Scientist: Which surface of the target does this minibinder cover?

Colleague: A patch of short helix, loop and strand toward the C-terminal end of a DUF3221 domain-containing protein from Bacillaceae. The structures and binding outcomes we discuss are computed, not measured.

Scientist: The target sequence is MRKMILLMTSISIFLVSCSGTKSFEGRISDIKKGYFEVDCSKEVLKDEKNSETAGYPCTVKLTDQTVFTDNHGKKLKARHFTTGLDIKVVLADRKKISKSKESRTVDASEIVLLN

The 94-residue starting binder is SIPGEQEAIIEELKPLKPVRSVINRMVQALNAQTGPKSAAFEALKNAVYAAFVVIGEPVGDLEDEYYELEDEYIAETGEPPPRDEETIALLESQ

Predicted complex (target, then binder):
């Protein structure tokens, strides 16, 4: 009885821990006070066969803990980012990003300028 | 006065923000190009981004000072200072 419960619990924890992403790449489509809007269509559609490009924006919330860097590790500021730049968004917490607006609203721990 | 200091900052922003907006549109246009890119194209993108960073420093500093004065005004009076639509548009422009 206890061995079966522990096994099922371990499987469930493992499956939940393996879901979602720690980061994604996208292009900034808009900048607002306190967040970037980032095209995350590639991440949203990564598991769909034969999917087209679609307009799925992520709301990427910026906090006092959010670090801004370039892809060489040089520290930047939020004002060094503008629409049209390709970035990597490192999430504060692993999250499954899908088509729902809730799943596409995330907190950033780091924003990396890619070019 | 706080409104007078804010007006002085707006006058300093007026020549700078349109320039920053033009450079921002260049960054957007260059990043929107698809396909293989030459070394010359990449050098142009880097130069335009560097210009965006350069103009962004004084613009950012002036805007920070503007909003610090606004916070002080609200703390003293309980209300934000009045702004006309031209000022709002300038502050909101990217």
């Amino acid at each position: 009885m206890r061995k079966m419960i522990l096994l099922m619990t371990s499987i469930s924890i493992f499956l939940v821990s393996c879901s979602g992403t720690k980061s994604f790449e996208g292009r900034i489509s808009d900048i607002k006070k306190g967040y970037f809007e980032v095209d995350c269509s590639k991440e949203v559609l990564k598991d769909e066969k034969n999917s087209e490009t679609a307009g799925y924006p992520c709301t990427v919330k910026l906090t006092d803990q959010t670090v801004f860097t370039d892809n060489h590790g040089k520290k930047l500021k939020a004002r060094h980012f503008t629409t049209g730049l390709d970035i990597k968004v490192v999430l504060a917490d692993r999250k499954k990003i899908s088509k729902s607006k809730e799943s596409r609203t995330v907190d950033a721990s780091e924003i990396v300028l890619l070019n | 006065s706080i409104p007078g200091e804010q007006e002085a900052i707006i006058e300093e922003l007026k020549p700078l923000k349109p320039v920053r907006s033009v450079i921002n549109r260049m960054v957007q246009a260059l990043n929107a190009q698809t396909g293989p890119k030459s070394a010359a194209f990449e050098a142009l993108k880097n130069a335009v981004y560097a210009a965006f960073v350069v103009i962004g420093e004084p613009v950012g500093d002036l805007e920070d000072e503007y909003y610090e004065l606004e916070d002080e005004y609200i703390a003293e009076t309980g209300e934000p200072p009045p702004r006309d639509e031209e000022t709002i548009a300038l502050l909101e422009s990217q």

How do they meet?

Colleague: The binder's first helix lies along target residues Thr82 to Leu85 and reaches target Arg27. Its second helix faces target Arg79, His80 and Phe81, and also touches Leu85 and Leu113.

Scientist: Take Glu57Lys. Binder Glu57, in the second helix, forms a salt bridge with target Arg79 and a hydrogen bond with His80. Does the variant match the starting design?

Colleague: Its predicted binding falls far short, and no reliable pose emerges. Placing a positive charge beside Arg79 probably turns attraction into repulsion.

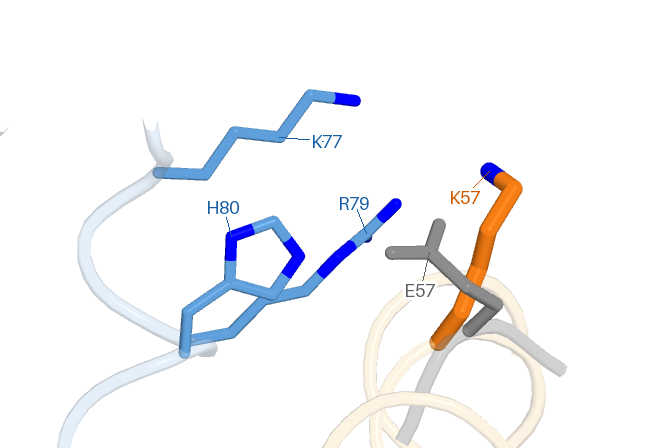
Glu57Lys laid onto the earlier pose near target Lys77, Arg79 and His80, with the old side chain gray, the new one orange and target residues blue. Dashes in these pictures mark polar contacts in a single prediction; the description keeps to bonds found in a majority of the models.

Scientist: What about Gly60Trp? That glycine, also in the second helix, only grazes target Arg79.

Colleague: Predicted engagement is much weaker, again with no dependable pose. The bulky indole may crowd Arg79 and its acidic partners.

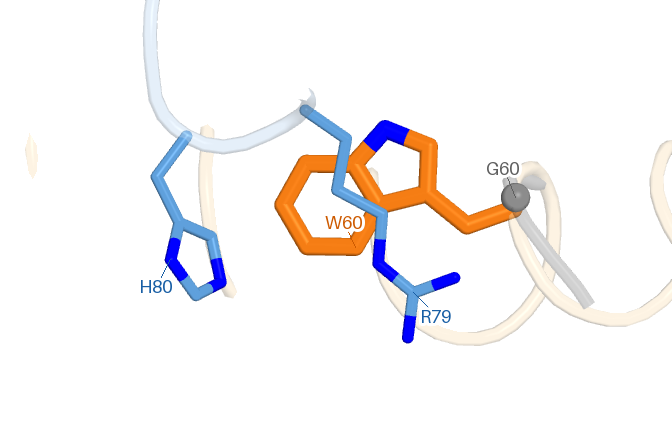
Gly60Trp laid onto the earlier pose near target Arg79 and His80.

Scientist: How does Glu57Asp affect affinity, given that glutamate's bonds to target Arg79 and His80?

Colleague: Predicted affinity increases, making this the best design so far. Aspartate keeps both interactions, although binder Asn31 loses a hydrogen bond to the backbone of target Gly84. The shorter acid may hold the same partners with less flexibility to give up.

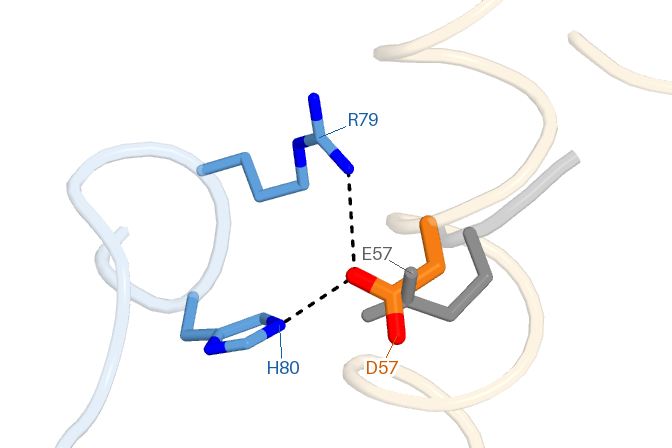
Glu57Asp beside target Arg79 and His80.

Scientist: With Asp57 in place, the next step is Gln28Glu. This first-helix glutamine now simply rests against target Thr83.

Colleague: The variant exceeds the best design so far in predicted binding, so Glu28 stays. It hydrogen-bonds to Thr83 while still lying against it. Binder Asn24 gains bonds to Thr83's side chain and backbone, and Asn31 regains its bond to Gly84. The carboxylate, a strong hydrogen-bond acceptor, may settle the helix along this loop.

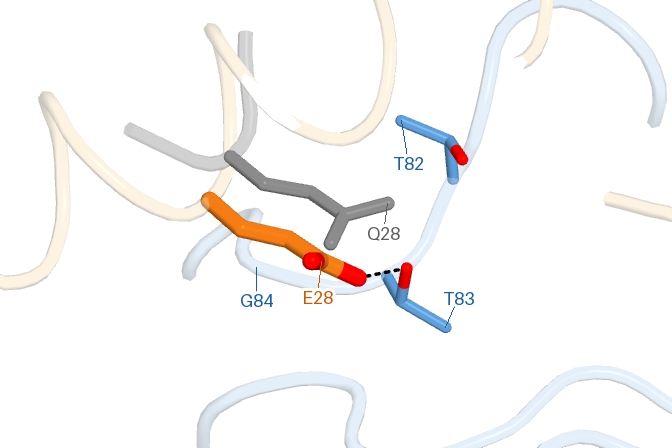
Gln28Glu beside target Thr82, Thr83 and Gly84.

Scientist: Binder Phe52, in the second helix, sits against target His80, Phe81 and Thr82. What follows from Phe52Met?

Colleague: Probably much weaker engagement, and the prediction gives no trustworthy pose. Methionine is hydrophobic too, but a flexible chain likely cannot replace the broad, rigid face of the ring.

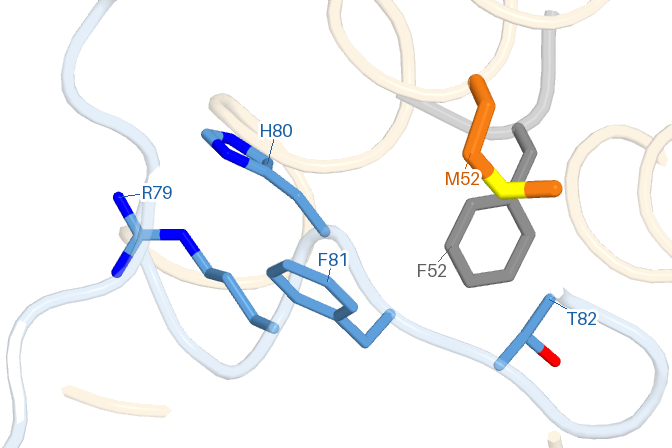
Phe52Met beside target Arg79, His80, Phe81 and Thr82.

Scientist: And Asn24Arg? That first-helix asparagine touches target Thr82 and hydrogen-bonds to both Thr82 and Thr83.

Colleague: There is no discernible effect on predicted affinity, so Asn24 remains. Arginine keeps only the packing against Thr82, and binder Asn31 loses its Gly84 bond. Those hydrogen bonds appear individually less important than they look, or arginine's packing compensates.

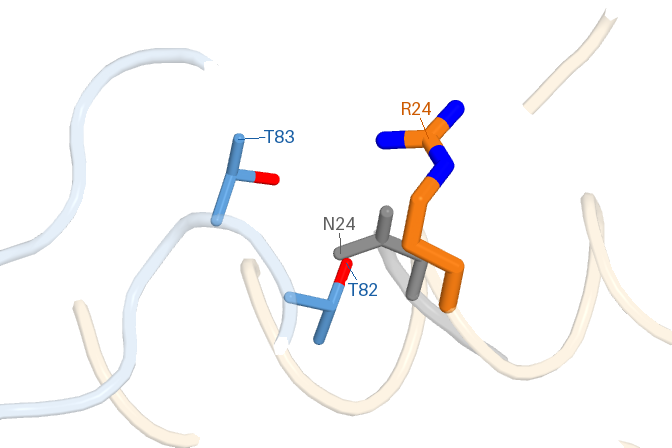
Asn24Arg beside target Thr82 and Thr83.

Scientist: Arg20Gln changes a first-helix residue that only brushes target Arg79, Phe81 and Thr82. How does it compare?

Colleague: It falls far short of the best design so far in the prediction. Gln20 makes no lasting target contact, and binder Asn24 loses its bonds to both threonines. Arginine may help organize this region, but the contacts don't explain so large a drop, since Asn24Arg gives up those bonds without harm.

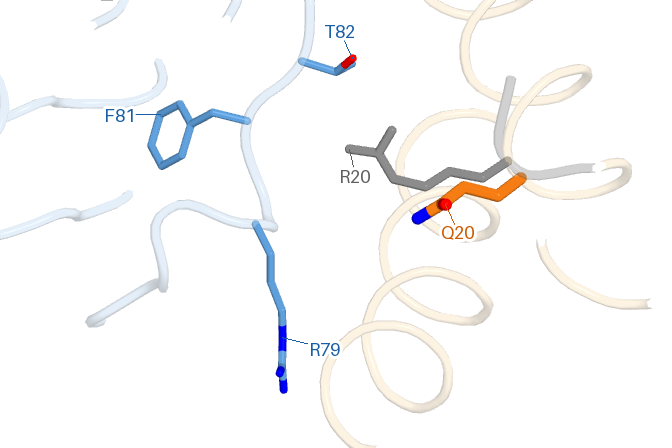
Arg20Gln near target Arg79, Phe81 and Thr82.

Scientist: Further along that helix, Ala32 hardly reaches target Arg27. What does Ala32Tyr do?

Colleague: Engagement is predicted to stay about level, so alanine is kept. The ring lies against target Arg27 and Gly84, but three hydrogen bonds go: binder Asn24 to Thr83's backbone, Asn31 to Gly84, and Gln94 to target Asp30. Gains and losses may cancel.

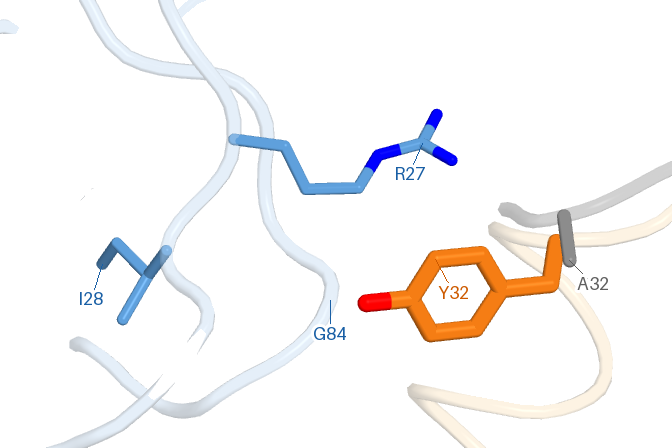
Ala32Tyr beside target Arg27, Ile28 and Gly84.

Scientist: Binder Glu28 touches and hydrogen-bonds to target Thr83. What is the effect of Glu28His?

Colleague: Computed affinity decreases. Histidine keeps both interactions and also touches Gly84, but binder Asn24 loses its bonds to Thr83 and Asn31 its bond to Gly84. A largely neutral ring may be a poorer partner for this loop than a carboxylate.

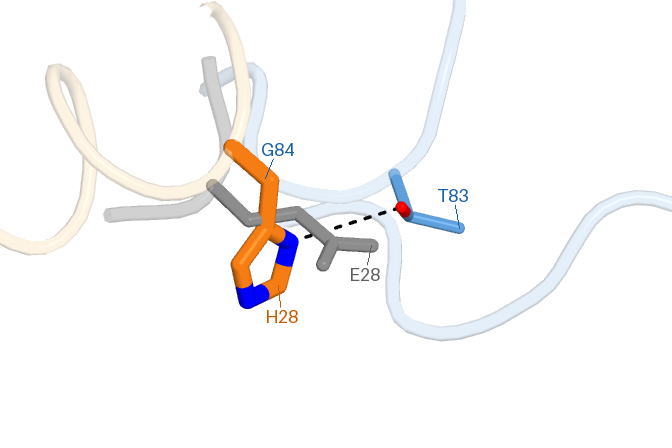
Glu28His beside target Thr83 and Gly84.

Scientist: And Glu28Met, replacing that same partner of Thr83?

Colleague: It falls short of the best design so far in modelled binding. Methionine still leans on Thr83 but makes no hydrogen bond, suggesting that similar length is not enough without the polar tip.

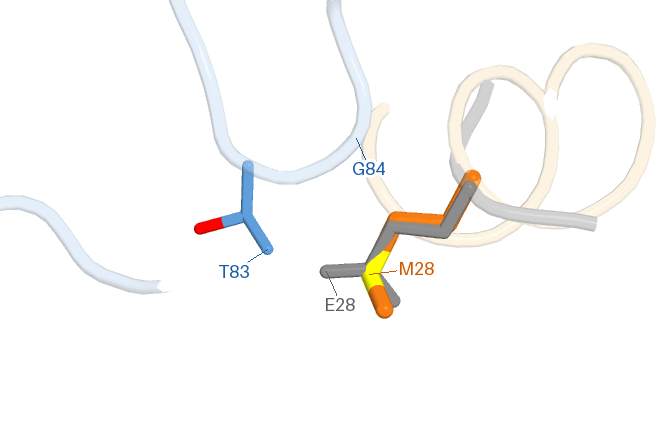
Glu28Met beside target Thr83 and Gly84.

Scientist: Binder Val27, in the first helix, nestles against target Thr82 and Leu85. What happens with Val27Ile?

Colleague: Stronger engagement is predicted, and Ile27 is carried forward. It touches the same two residues, and its extra carbon probably fills the space more snugly. Binder Gln94 loses its bond to target Asp30, apparently at little cost.

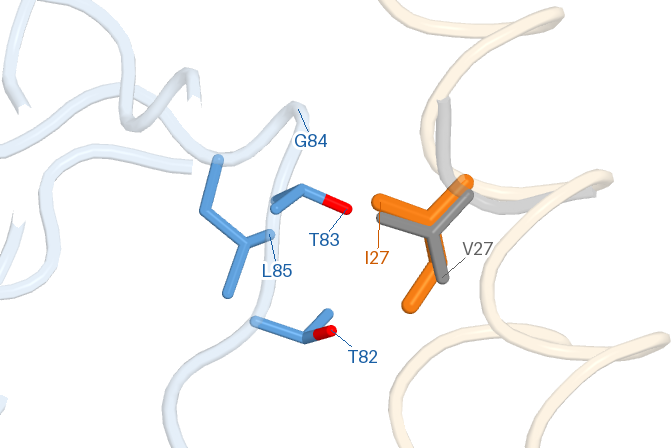
Val27Ile beside target Thr82, Thr83, Gly84 and Leu85.

Scientist: How about Ala32Leu, where the alanine just skims target Arg27?

Colleague: Predicted affinity shows no clear change, and Ala32 stays. Leucine scarcely reaches Arg27 either. Taken with the tyrosine result, this suggests an edge position that accepts bulk without rewarding it.

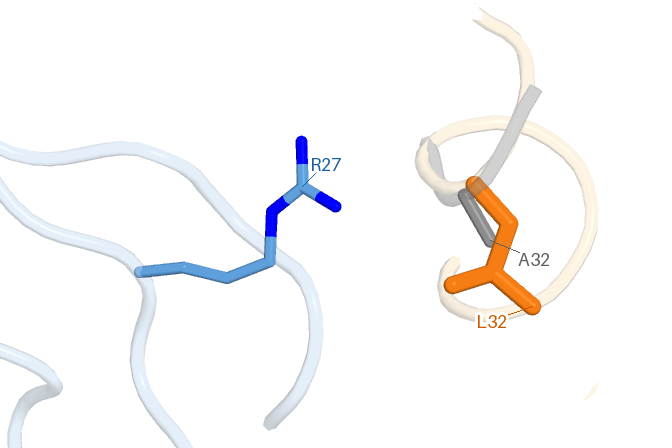
Ala32Leu near target Arg27.

Scientist: Gly56Ser alters a second-helix residue in faint contact with target Arg79. Where does that land?

Colleague: Its predicted binding exceeds that of the best design so far, so Ser56 joins the design. The contact with Arg79 stays faint and doesn't explain the gain. Replacing a flexible glycine may steady the helix next to Asp57.

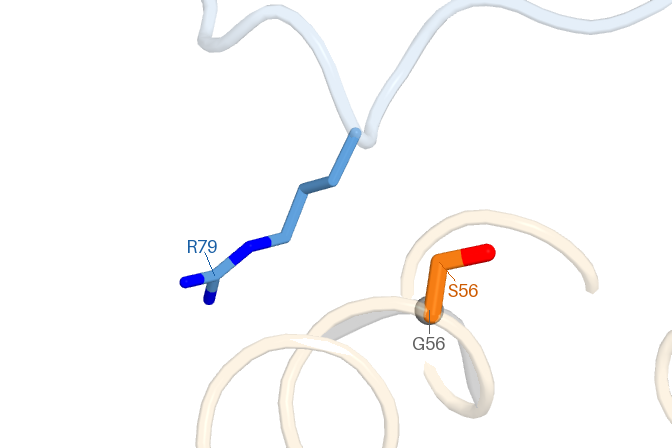
Gly56Ser near target Arg79.

Scientist: Consider Asn31Ala in the first helix. The asparagine touches target Gly84 and bonds to its backbone, while its own backbone bonds to target Arg27.

Colleague: Probably no change in engagement, by the prediction, so Asn31 is kept. Alanine preserves the backbone bond and fits against Arg27 and Gly84, and binder Ile27 now touches Gly84 too. Close packing may make up for the lost side-chain bond.

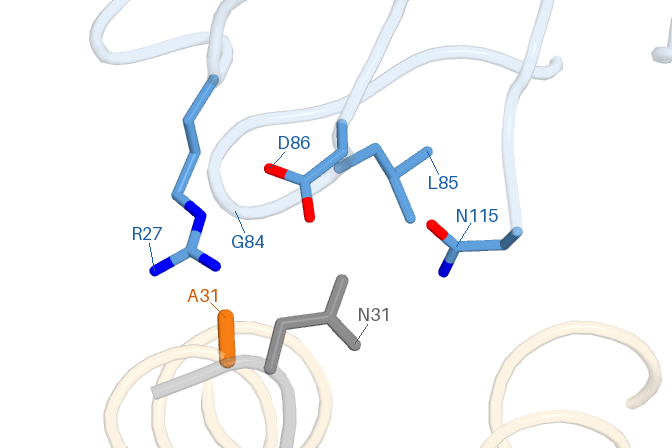
Asn31Ala among target Arg27, Gly84, Leu85, Asp86 and Asn115.

Scientist: What of Val22Glu? That first-helix valine has no consistent contact with the target.

Colleague: Computed affinity is essentially unaffected, and the substitution is not adopted. Glutamate finds no steady partner either, presumably because the position lies away from the interface.

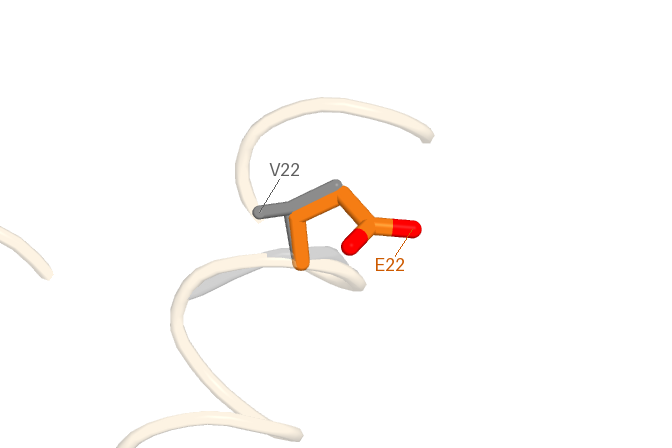
Val22Glu, with no target residue close enough to be drawn.

Scientist: Now Glu28Asp, at the glutamate that rests on target Thr83 and hydrogen-bonds to it. Does binding hold?

Colleague: Predicted binding falls far short of the best design so far. Aspartate leaves Thr83 and bonds to Gly84's backbone instead, and binder Asn24 loses a bond to Thr83. The shortening that helps at position 57 seems here to take the charge out of reach of its partner.

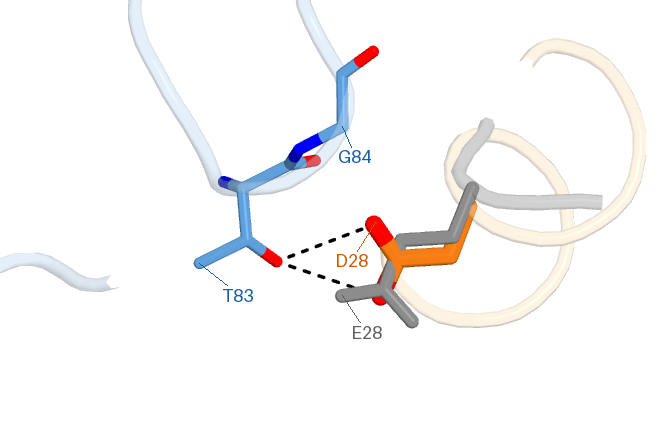
Glu28Asp beside target Thr83 and Gly84.

Scientist: Binder Arg25, in the first helix, touches target Thr83 only lightly. What does Arg25Leu bring?

Colleague: Predicted engagement is about the same, so arginine stays. Leucine has no stable target contact, which suggests the light touch contributes little.

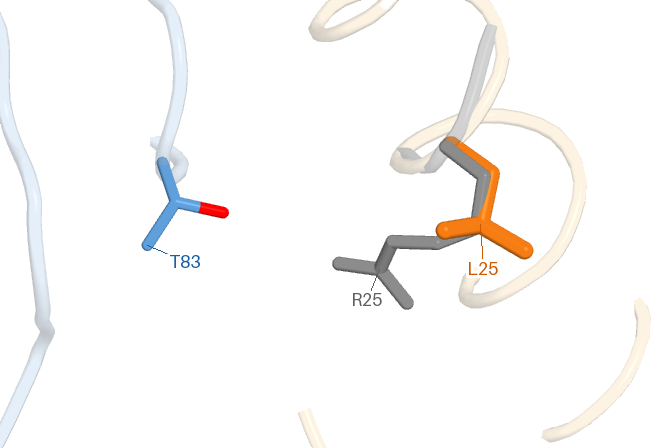
Arg25Leu near target Thr83.

Scientist: Which design comes out best overall?

Colleague: The one combining Val27Ile, Gln28Glu, Gly56Ser and Glu57Asp. Its predicted binding is far better than the starting design's, and its interface is modelled with confidence.

Its sequence is SIPGEQEAIIEELKPLKPVRSVINRMIEALNAQTGPKSAAFEALKNAVYAAFVVISDPVGDLEDEYYELEDEYIAETGEPPPRDEETIALLESQ

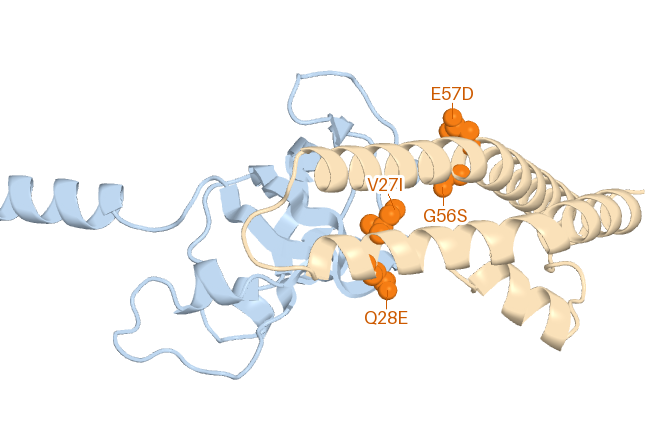
The final complex, with the target pale blue, the binder pale orange and the side chains that differ from the start as orange spheres.

Scientist: So what does this target want from a binder?

Colleague: The predictions favor acids around target Arg79. Binder Asp57, Asp61 and Asp64 all form salt bridges with it, and at position 57, which also bonds to His80, aspartate does better than glutamate. Nearby, serine is preferred to glycine at 56.

They also favor close hydrophobic packing, with the ring of binder Phe52 against target His80 and Thr82, and Ile27 against Leu85. Binder Tyr49 covers Leu85 and Leu113 and bonds to His80's backbone, Val53 touches His80, and Lys45 bonds to Asn115, though these three are untested by substitution. Target Thr83 is best served by glutamate at binder position 28, apparently for both its reach and its carboxylate. Arg20 is worth keeping despite its sparse contacts, whereas positions 22, 24, 25, 31 and 32 tolerate the replacements tried.

The predictions argue against a positive charge at 57, a bulky ring at 60, methionine at 52, glutamine at 20, and a shorter or neutral side chain at 28.